# Reshaping a minibinder for a helix-turn-helix protein

The target is a helix-turn-helix domain protein from Betaproteobacteria.

Target sequence: MKTVAIELATPGVSPTQTTPVVQALSALAHGARLAVFRTLVVAGTDGLTPGVMAELLDVAPNTLSHHLKTLMHADLVTQTRSGRHLVYRAQFDRMQSVLAYLTHNCCEGKPCELQP

The starting binder is a helical miniprotein of 94 residues: SAEELRMIVEIVDALFDASAEYLERRVEDPEKRRELRRARRRGERDFRRARRRAERARGGGEVDEEAIFRDLARAVRYKDEAMRRLGLEDLFSQ

Folding the sequences together gives this model.
Amino acid sequence: MKTVAIELATPGVSPTQTTPVVQALSALAHGARLAVFRTLVVAGTDGLTPGVMAELLDVAPNTLSHHLKTLMHADLVTQTRSGRHLVYRAQFDRMQSVLAYLTHNCCEGKPCELQP
Amino acid sequence: SAEELRMIVEIVDALFDASAEYLERRVEDPEKRRELRRARRRGERDFRRARRRAERARGGGEVDEEAIFRDLARAVRYKDEAMRRLGLEDLFSQ
Repeated sequence: MKTVAIELATPGVSPTQTTPVVQALSALAHGARLAVFRTLVVAGTDGLTPGVMAELLDVAPNTLSHHLKTLMHADLVTQTRSGRHLVYRAQFDRMQSVLAYLTHNCCEGKPCELQP
Repeated sequence: SAEELRMIVEIVDALFDASAEYLERRVEDPEKRRELRRARRRGERDFRRARRRAERARGGGEVDEEAIFRDLARAVRYKDEAMRRLGLEDLFSQ
């Protein structure tokens, strides 16, 4: 069940360009998954192992594994092998795309002007 | 819907906060760190306003969706402009 039912189509953007961002937004529209992703963003290029994440978030390992798979499917997280350990990292490009999508064209299709 | 708007505010707030913390941990120059904190504080004001607007909509008040997205966009832009001024865009290209 998706918790975000907003029409996410952006005027003037091709469907193929908005689909990956919509998938990422859907993956983040869940409190526990958002918390996992935040932790990886803060860790940056160092990444984190599942054991460390489970301790930081106080989450059962099996539950964490499901969250990570969902985030990887949405291209928000990648995994790499370091010896016997898997290291997960946030994909900053995808995160920036979500932010741009949600904050773009907020002023009647025109770029928003900053106010001092 | 009012609940969907609340979720969007929480997502943007969380992503903004995490990215700001990432930058603050990586920047060693005290002046640059101080500028980032200043931009973060400016953005936090907009997040608070957006959250209040979304909560009023939950309580049956009129939904001003455009104002909420405007607050979110302004908050994000403060951080992005600070990043550009301080030459930190490379930290987000990794």

The site is a largely hydrophobic helical surface of the target, including L28, F37, V42, F92, L99 and L102, with a charged R38 and the C-terminal tail alongside. The binder meets it mainly with helices 1 and 3 and its closing loop.

Every structure and binding effect described here is computed, and none has been measured. Each mutant is built on the current lead, initially the starting binder, and its changes are kept only if it takes over. Changed residues always belong to the binder.

## E21->L, Y22->R, R25->V

All three original residues touch target V42, and Y22 also reaches G44 and F92. How does this mutant compare with the current lead?

It is predicted to underperform badly. R22 lies against target V41 and F92, L21 makes only faint contact and V25 no steady one. Binder R26 also loses its backbone hydrogen bond to target A43. Uncovering the hydrophobic V42 is a plausible cost.

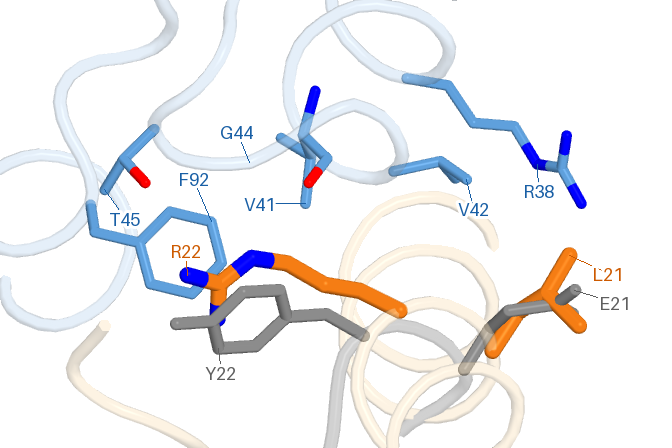
Y22->R and E21->L near target R38, V42 and F92, with old side chains gray, new ones orange and target residues blue. These views use one predicted model apiece and draw its polar contacts as dashes; the description keeps to bonds found in a majority of the models.

## Y22->R, D46->H, R77->G

Y22 covers target V42, G44 and F92, binder D46 has no steady partner, and R77 touches target L114 and hydrogen-bonds to the C112 backbone. Should these changes enhance or reduce affinity?

They are expected to reduce it sharply. R22 keeps target G44 and F92 but misses V42, G77 gives up the hydrogen bond, and H46 stays uninvolved. Arginine may be a poor substitute for a ring here, though the losses come together.

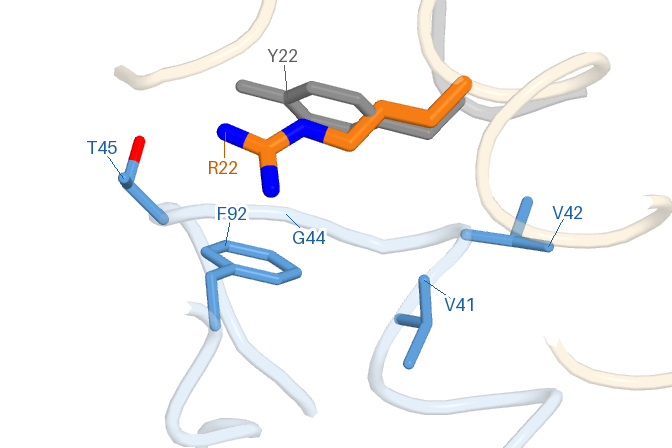
Y22->R beside target V42, G44 and F92.

## A14->E, Y22->R, F92->L

A14 rests against target L34 and R38, Y22 spans V42, G44 and F92, and the binder's own F92 meets target F92 and Q96. Does binding drop?

Yes, the prediction is a steep drop. E14 gains a salt bridge to target R38, but L92 only grazes its partners and R22 again misses V42. Y22->R is common to all three poor results, making it the likeliest cause.

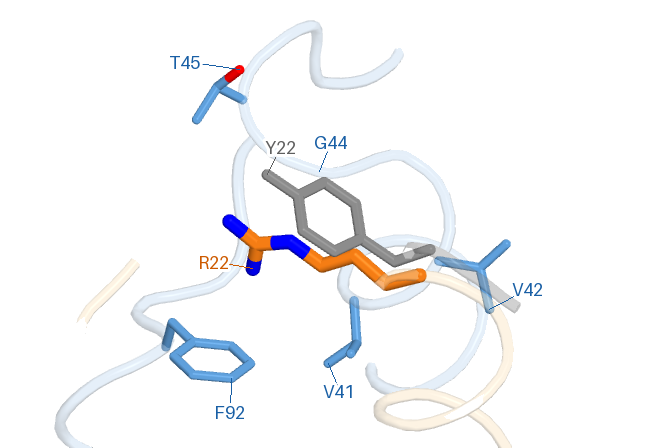
Y22->R among target V41, V42 and F92.

## E4->K, R25->K, R74->Q

E4 brushes target T3 and I6, R25 leans on V42, and R74 skims L114. Would the changes tighten or loosen the grip?

Neither, according to the prediction, so the lead stays. K4 reaches target E7 and L8, Q74 settles against L114, and K25 preserves the V42 contact, as another long side chain might. Binder V12 loses target L99 while V76 gains T103, with no clear net benefit.

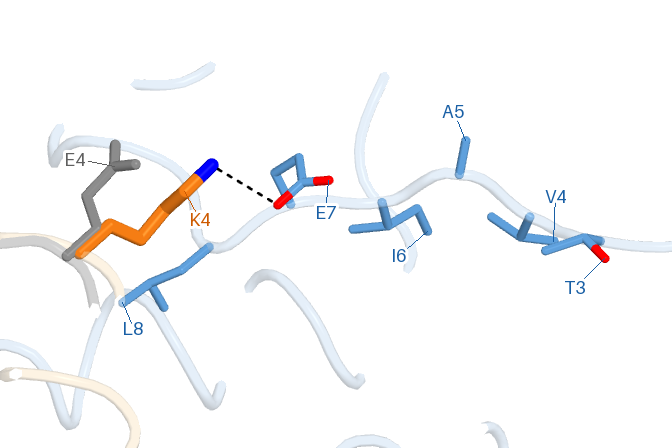
E4->K near target T3, I6, E7 and L8.

## A14->E, F92->L, Q94->N

A14 adjoins target L34 and R38, binder F92 touches target F92 and Q96, and Q94 just reaches T45. Is binding better or worse?

Better, as modelled, and all three changes enter the current lead. E14 pairs with target R38, and L92 keeps contact with target F92. N94 nestles against target Q91 and F92 and hydrogen-bonds to the backbone of A90 and F92. Its shorter side chain may position the amide well.

The first two changes also appeared in the poor mutant with Y22->R, so the difference lies in keeping Y22, gaining N94, or both.

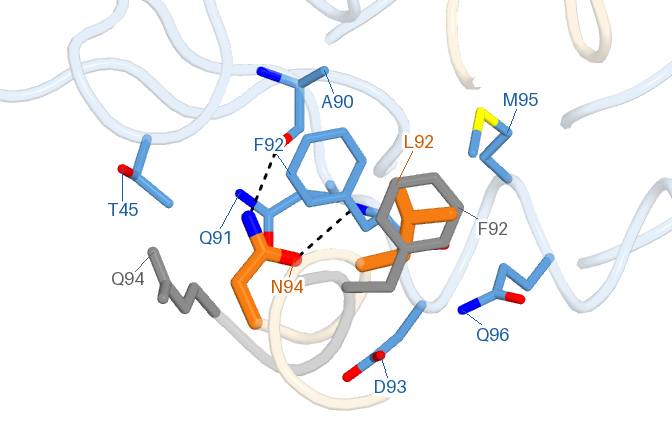
Q94->N and F92->L beside target A90, Q91 and F92.

## Y78->L, E81->R, N94->M

Y78 touches target L114 and hydrogen-bonds to the Q115 backbone, E81 grazes L114, and N94 bonds to the A90 and F92 backbone. How does the mutant measure up?

It probably falls far short of the lead. L78 leaves the target's tail, R81 only brushes Q115, and M94 moves to T45. Neither leucine nor methionine has a side-chain hydrogen-bond donor, which may explain the loss of both anchors.

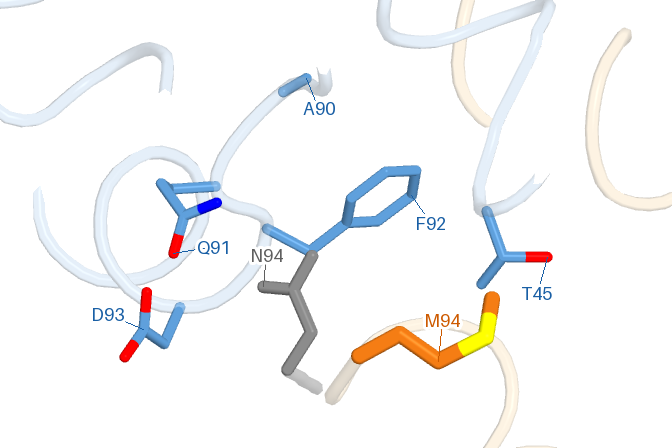
N94->M near target T45, A90 and F92.

## R25->P, R74->W, N94->L

R25 touches target V42, R74 skims E113 through Q115, and N94 grips the backbone at A90 and F92. Is affinity likely to rise or fall?

A large fall is expected. P25 and W74 find no steady partners, and L94 trades the hydrogen bonds for contact with target T45. Binder R77 also loses its bond to target C112. Besides these losses, proline may distort helix 1.

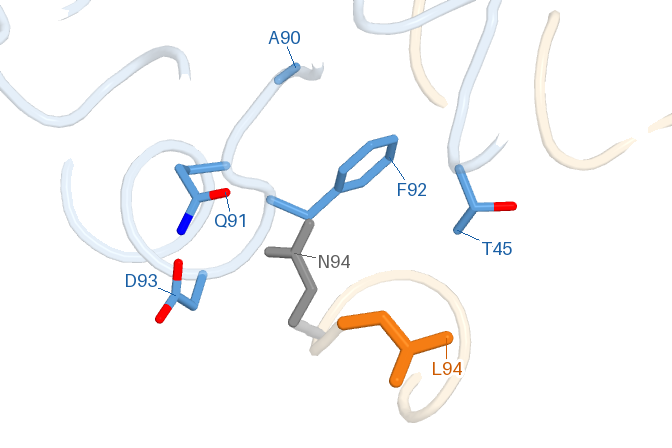
N94->L near target T45, Q91 and F92.

## I11->F, E21->M, R42->Y

I11 sits against target L28 and A29, E21 touches V42 and forms a salt bridge with R38, and R42 grazes Q115. Does binding weaken?

Yes, greatly, in the prediction. M21 keeps target V42 but cannot pair with R38, and Y42 is disengaged. F11 reaches target L25, L28 and L34, while binder M7, I8 and E14 each lose a contact. The bulky ring may push helix 1 out of place.

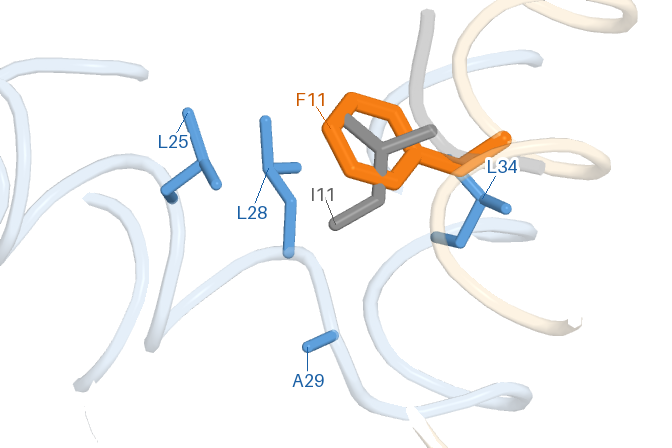
I11->F among target L25, L28, A29 and L34.

## R42->T, L72->N, Y78->S

R42 and L72 lightly touch target Q115 and T103 respectively, while Y78 holds L114 and the Q115 backbone. Will the grip be tighter or looser?

Much looser, by prediction. The modelled placement is too uncertain to read contacts from. Serine is probably too short to replace the tyrosine, and asparagine at 72 may unsettle the binder's helix 3.

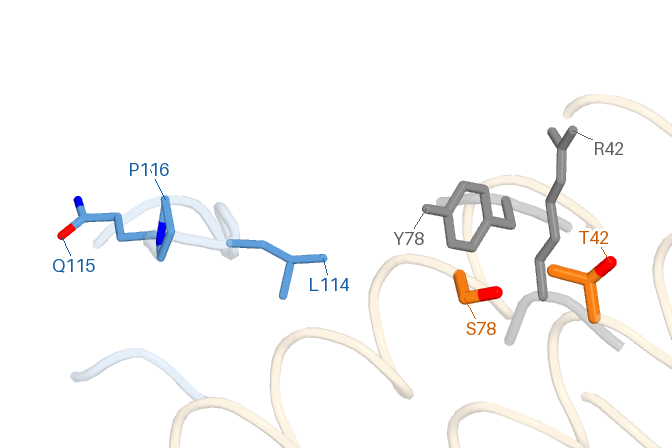
Y78->S and R42->T by target L114, Q115 and P116.

## M7->F, L15->K, S19->G

M7 touches target A29, L15 fits against F37, M95 and L99, and S19 is just within reach of V41 and M95. Does this mutant bind better or worse?

Far worse, the computation suggests, and no reliable bound arrangement emerges. Lysine would put a charge into a hydrophobic patch, and glycine tends to weaken helices. Either could contribute.

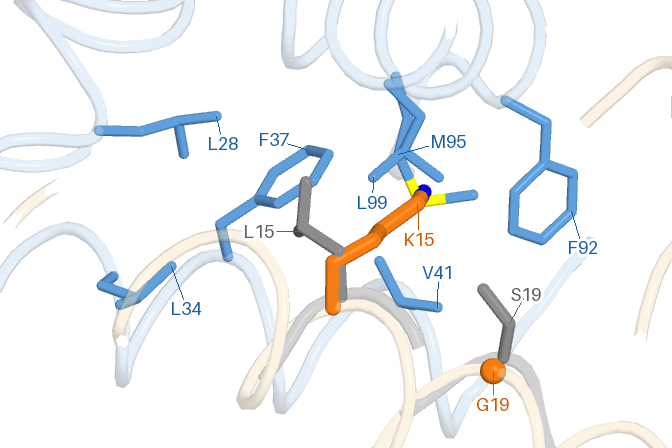
L15->K and S19->G, overlaid on the lead's pose, near target F37, M95 and L99.

## S19->M, V76->L, R77->G

S19 skims target V41 and M95, V76 skims L99 and T103, and R77 touches L114 and bonds to the C112 backbone. How does this mutant fare against the lead?

It probably outperforms it, and becomes the current lead with all three changes. M19 reaches target M95 and L99, and L76 also meets L99, so the larger hydrophobic side chains may fill spare room. Binder R42 gains a hydrogen bond to the target's P116 backbone, and F69 gains C106. G77 surrenders the C112 bond, which appears dispensable here.

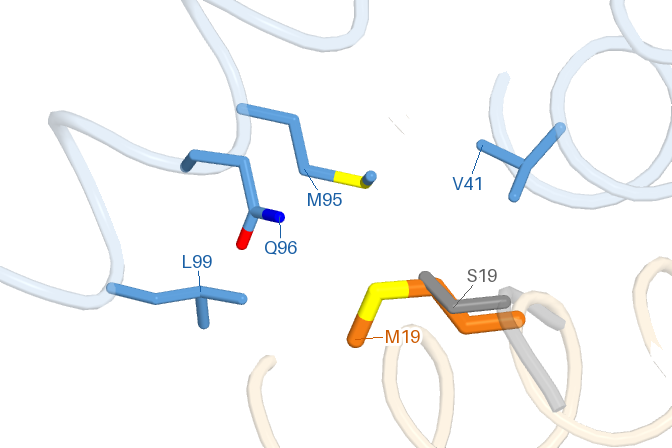
S19->M beside target V41, M95 and L99.

## E35->D, E44->L, E81->A

E35 and E44 have no steady target contact, while E81 lies against target L114. Are these changes affinity-enhancing or affinity-reducing?

They are expected to be neither, and are not kept. D35 and L44 remain off the interface, and A81 retains a faint touch on target L114. That contact probably contributes little.

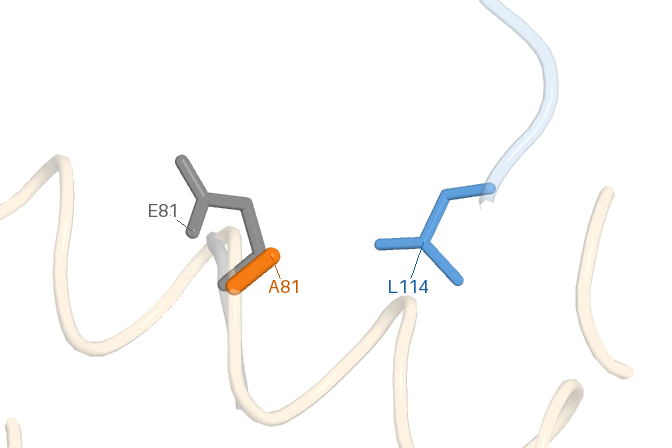
E81->A next to target L114.

## I11->K, D17->E, L92->M

I11 contacts target L28 and A29, D17 grazes R38, and L92 meets target F92. Does binding fall off?

Yes, it is predicted to fall a long way. K11 keeps both neighbors and even hydrogen-bonds to the target's L28 backbone, but binder M7 loses A29. E17 has no steady partner, and M92 holds the old contact. One hydrogen bond may not repay the cost of placing a charge in greasy surroundings.

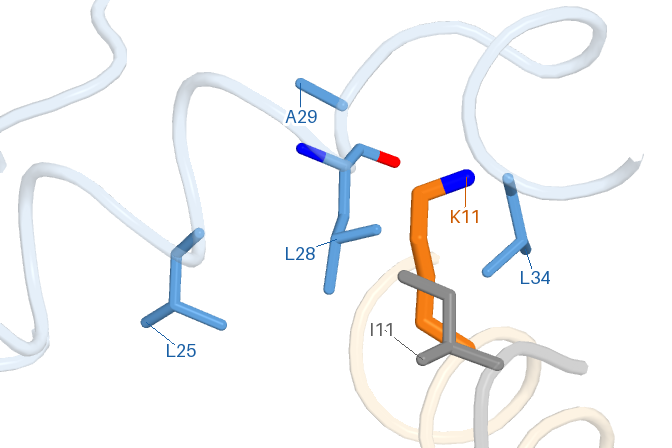
I11->K near target L25, L28 and A29.

## I11->K, E21->L, R45->Y

I11 adjoins target L28 and A29, E21 engages R38 and V42, and R45 brushes Q115. Would this tighten or loosen the hold?

It should loosen it greatly, in the model, which cannot place the binder with confidence. The recurrence of K11 adds to the suspicion against it, though L21 also removes a charge partner for target R38.

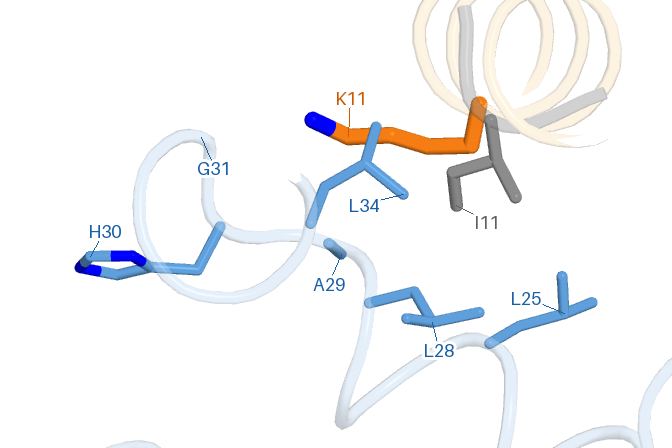
I11->K near target L28, A29 and L34.

## M7->Q, K79->L, L92->F

M7 rests on target A29, K79 has no steady partner, and L92 touches target F92. Is the result better or worse?

Predicted binding is worse. Q7 scarcely reaches target A29, L79 stays uninvolved, and the restored phenylalanine still meets target F92. Elsewhere, binder R26 loses a salt bridge to target D46, R42 its bond to P116, and N94 its bond to F92. The local contacts do not explain these scattered losses.

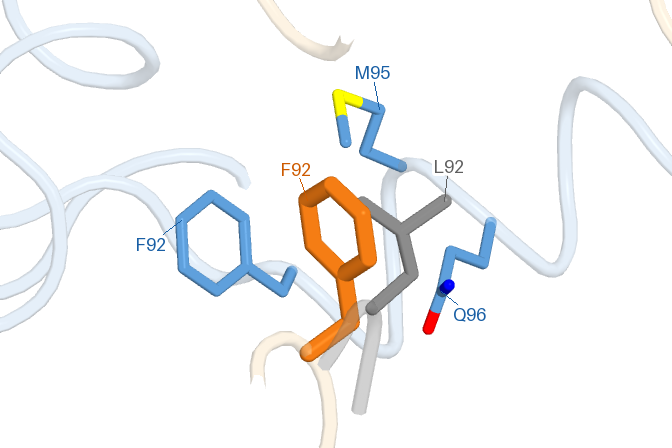
L92->F beside target F92, M95 and Q96.

## E21->W, Y22->H, R45->T

E21 engages target R38 and V42, Y22 covers V42, G44 and F92, and R45 skims Q115. Where does this mutant stand against the lead?

It probably underperforms. W21 keeps target V42 without the salt bridge, H22 keeps V42 and F92 but not G44, and T45 is disengaged. The decline is milder than in the Y22->R mutants, perhaps because a ring still covers V42, although the accompanying changes differ.

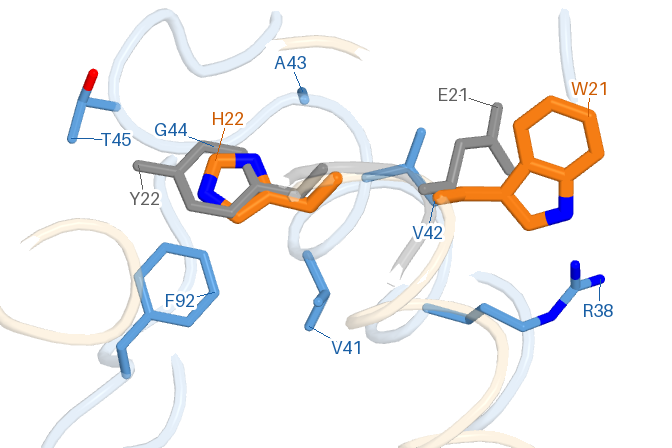
Y22->H and E21->W around target R38, V42, G44 and F92.

## Y78->E, L92->F, N94->Q

Y78 holds target L114 and Q115, L92 touches target F92, and N94 bonds to the A90 and F92 backbone. Should affinity go up or down?

It is expected to go far down. Binder F92 adds contact with target Q96, but E78 leaves the tail and Q94 merely brushes T45. Glutamine carries the same amide as asparagine, so length seems to matter at 94, though the loss of Y78 could account for much of the decline.

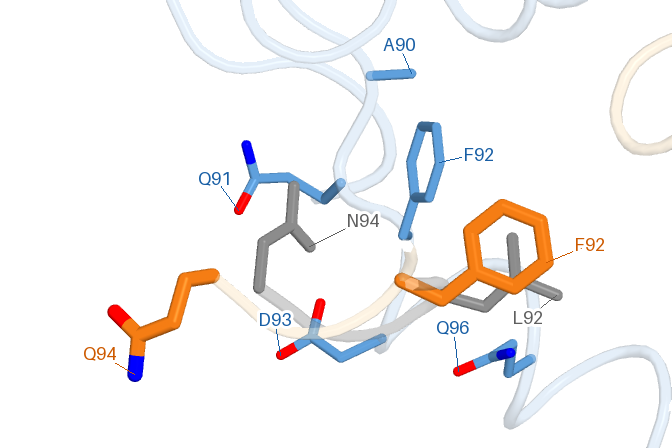
N94->Q and L92->F near target A90, F92 and Q96.

## M7->F, Y78->L, L91->Q

M7 touches target A29, Y78 lies along L114 and Q115 with a backbone hydrogen bond, and L91 grazes target F92. Does binding drop?

Yes, the computed drop is large. F7 keeps target A29, but L78 and Q91 have no steady partners. Binder I11 loses target A29, R42 loses P116, and R70 loses C107. With N94 unchanged this time, the result strengthens the case that Y78 matters in itself.

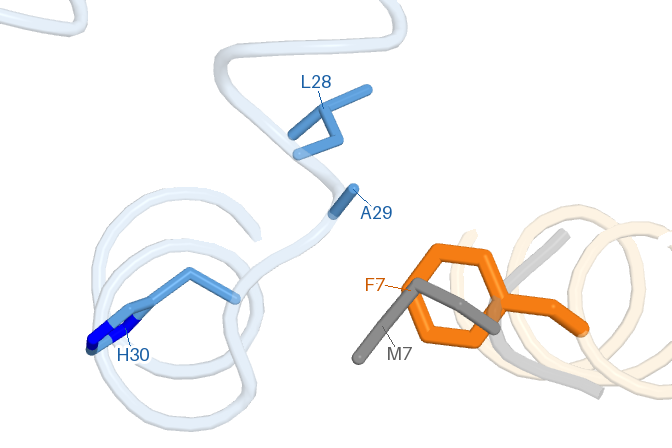
M7->F by target L28, A29 and H30.

## What does this target want from a binder?

The best design by prediction is the S19->M, V76->L, R77->G mutant, which also carries A14->E, F92->L and Q94->N. Its interface is modelled with confidence.

Final sequence: SAEELRMIVEIVDELFDAMAEYLERRVEDPEKRRELRRARRRGERDFRRARRRAERARGGGEVDEEAIFRDLARALGYKDEAMRRLGLEDLLSN

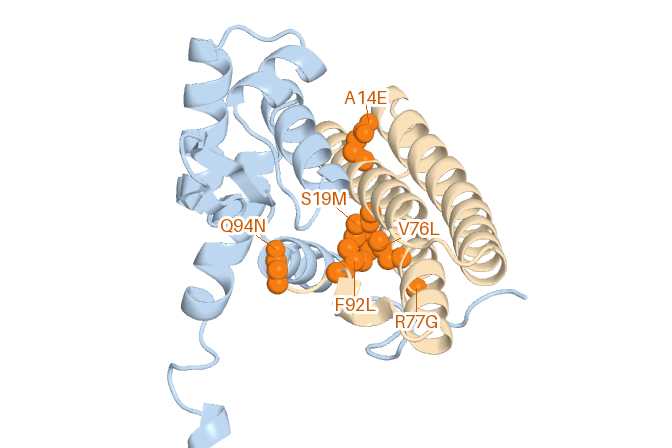
The final complex, with the target pale blue, the binder pale orange and side chains that differ from the start as orange spheres.

The changes came in groups, so each position's role is an inference. The predictions favor an aliphatic center on the binder: I11 against target L28 and A29, L15 against F37 and M95, and M19 and L76 converging on L99. Beside it, they favor acidic side chains at binder 14 and 21 to pair with target R38.

Around that center, the predictions favor binder Y22 over target V42, G44 and F92, and binder Y78 along L114 and Q115. At binder 94 they favor asparagine, whose short amide suits the target backbone at A90 and F92, with leucine nearby at 92.

They disfavor lysine at binder 11 or 15, a bulky ring at 11, arginine at 22, and every replacement tried for Y78 or N94. Binder positions 4, 35, 44 and 81 appear more forgiving.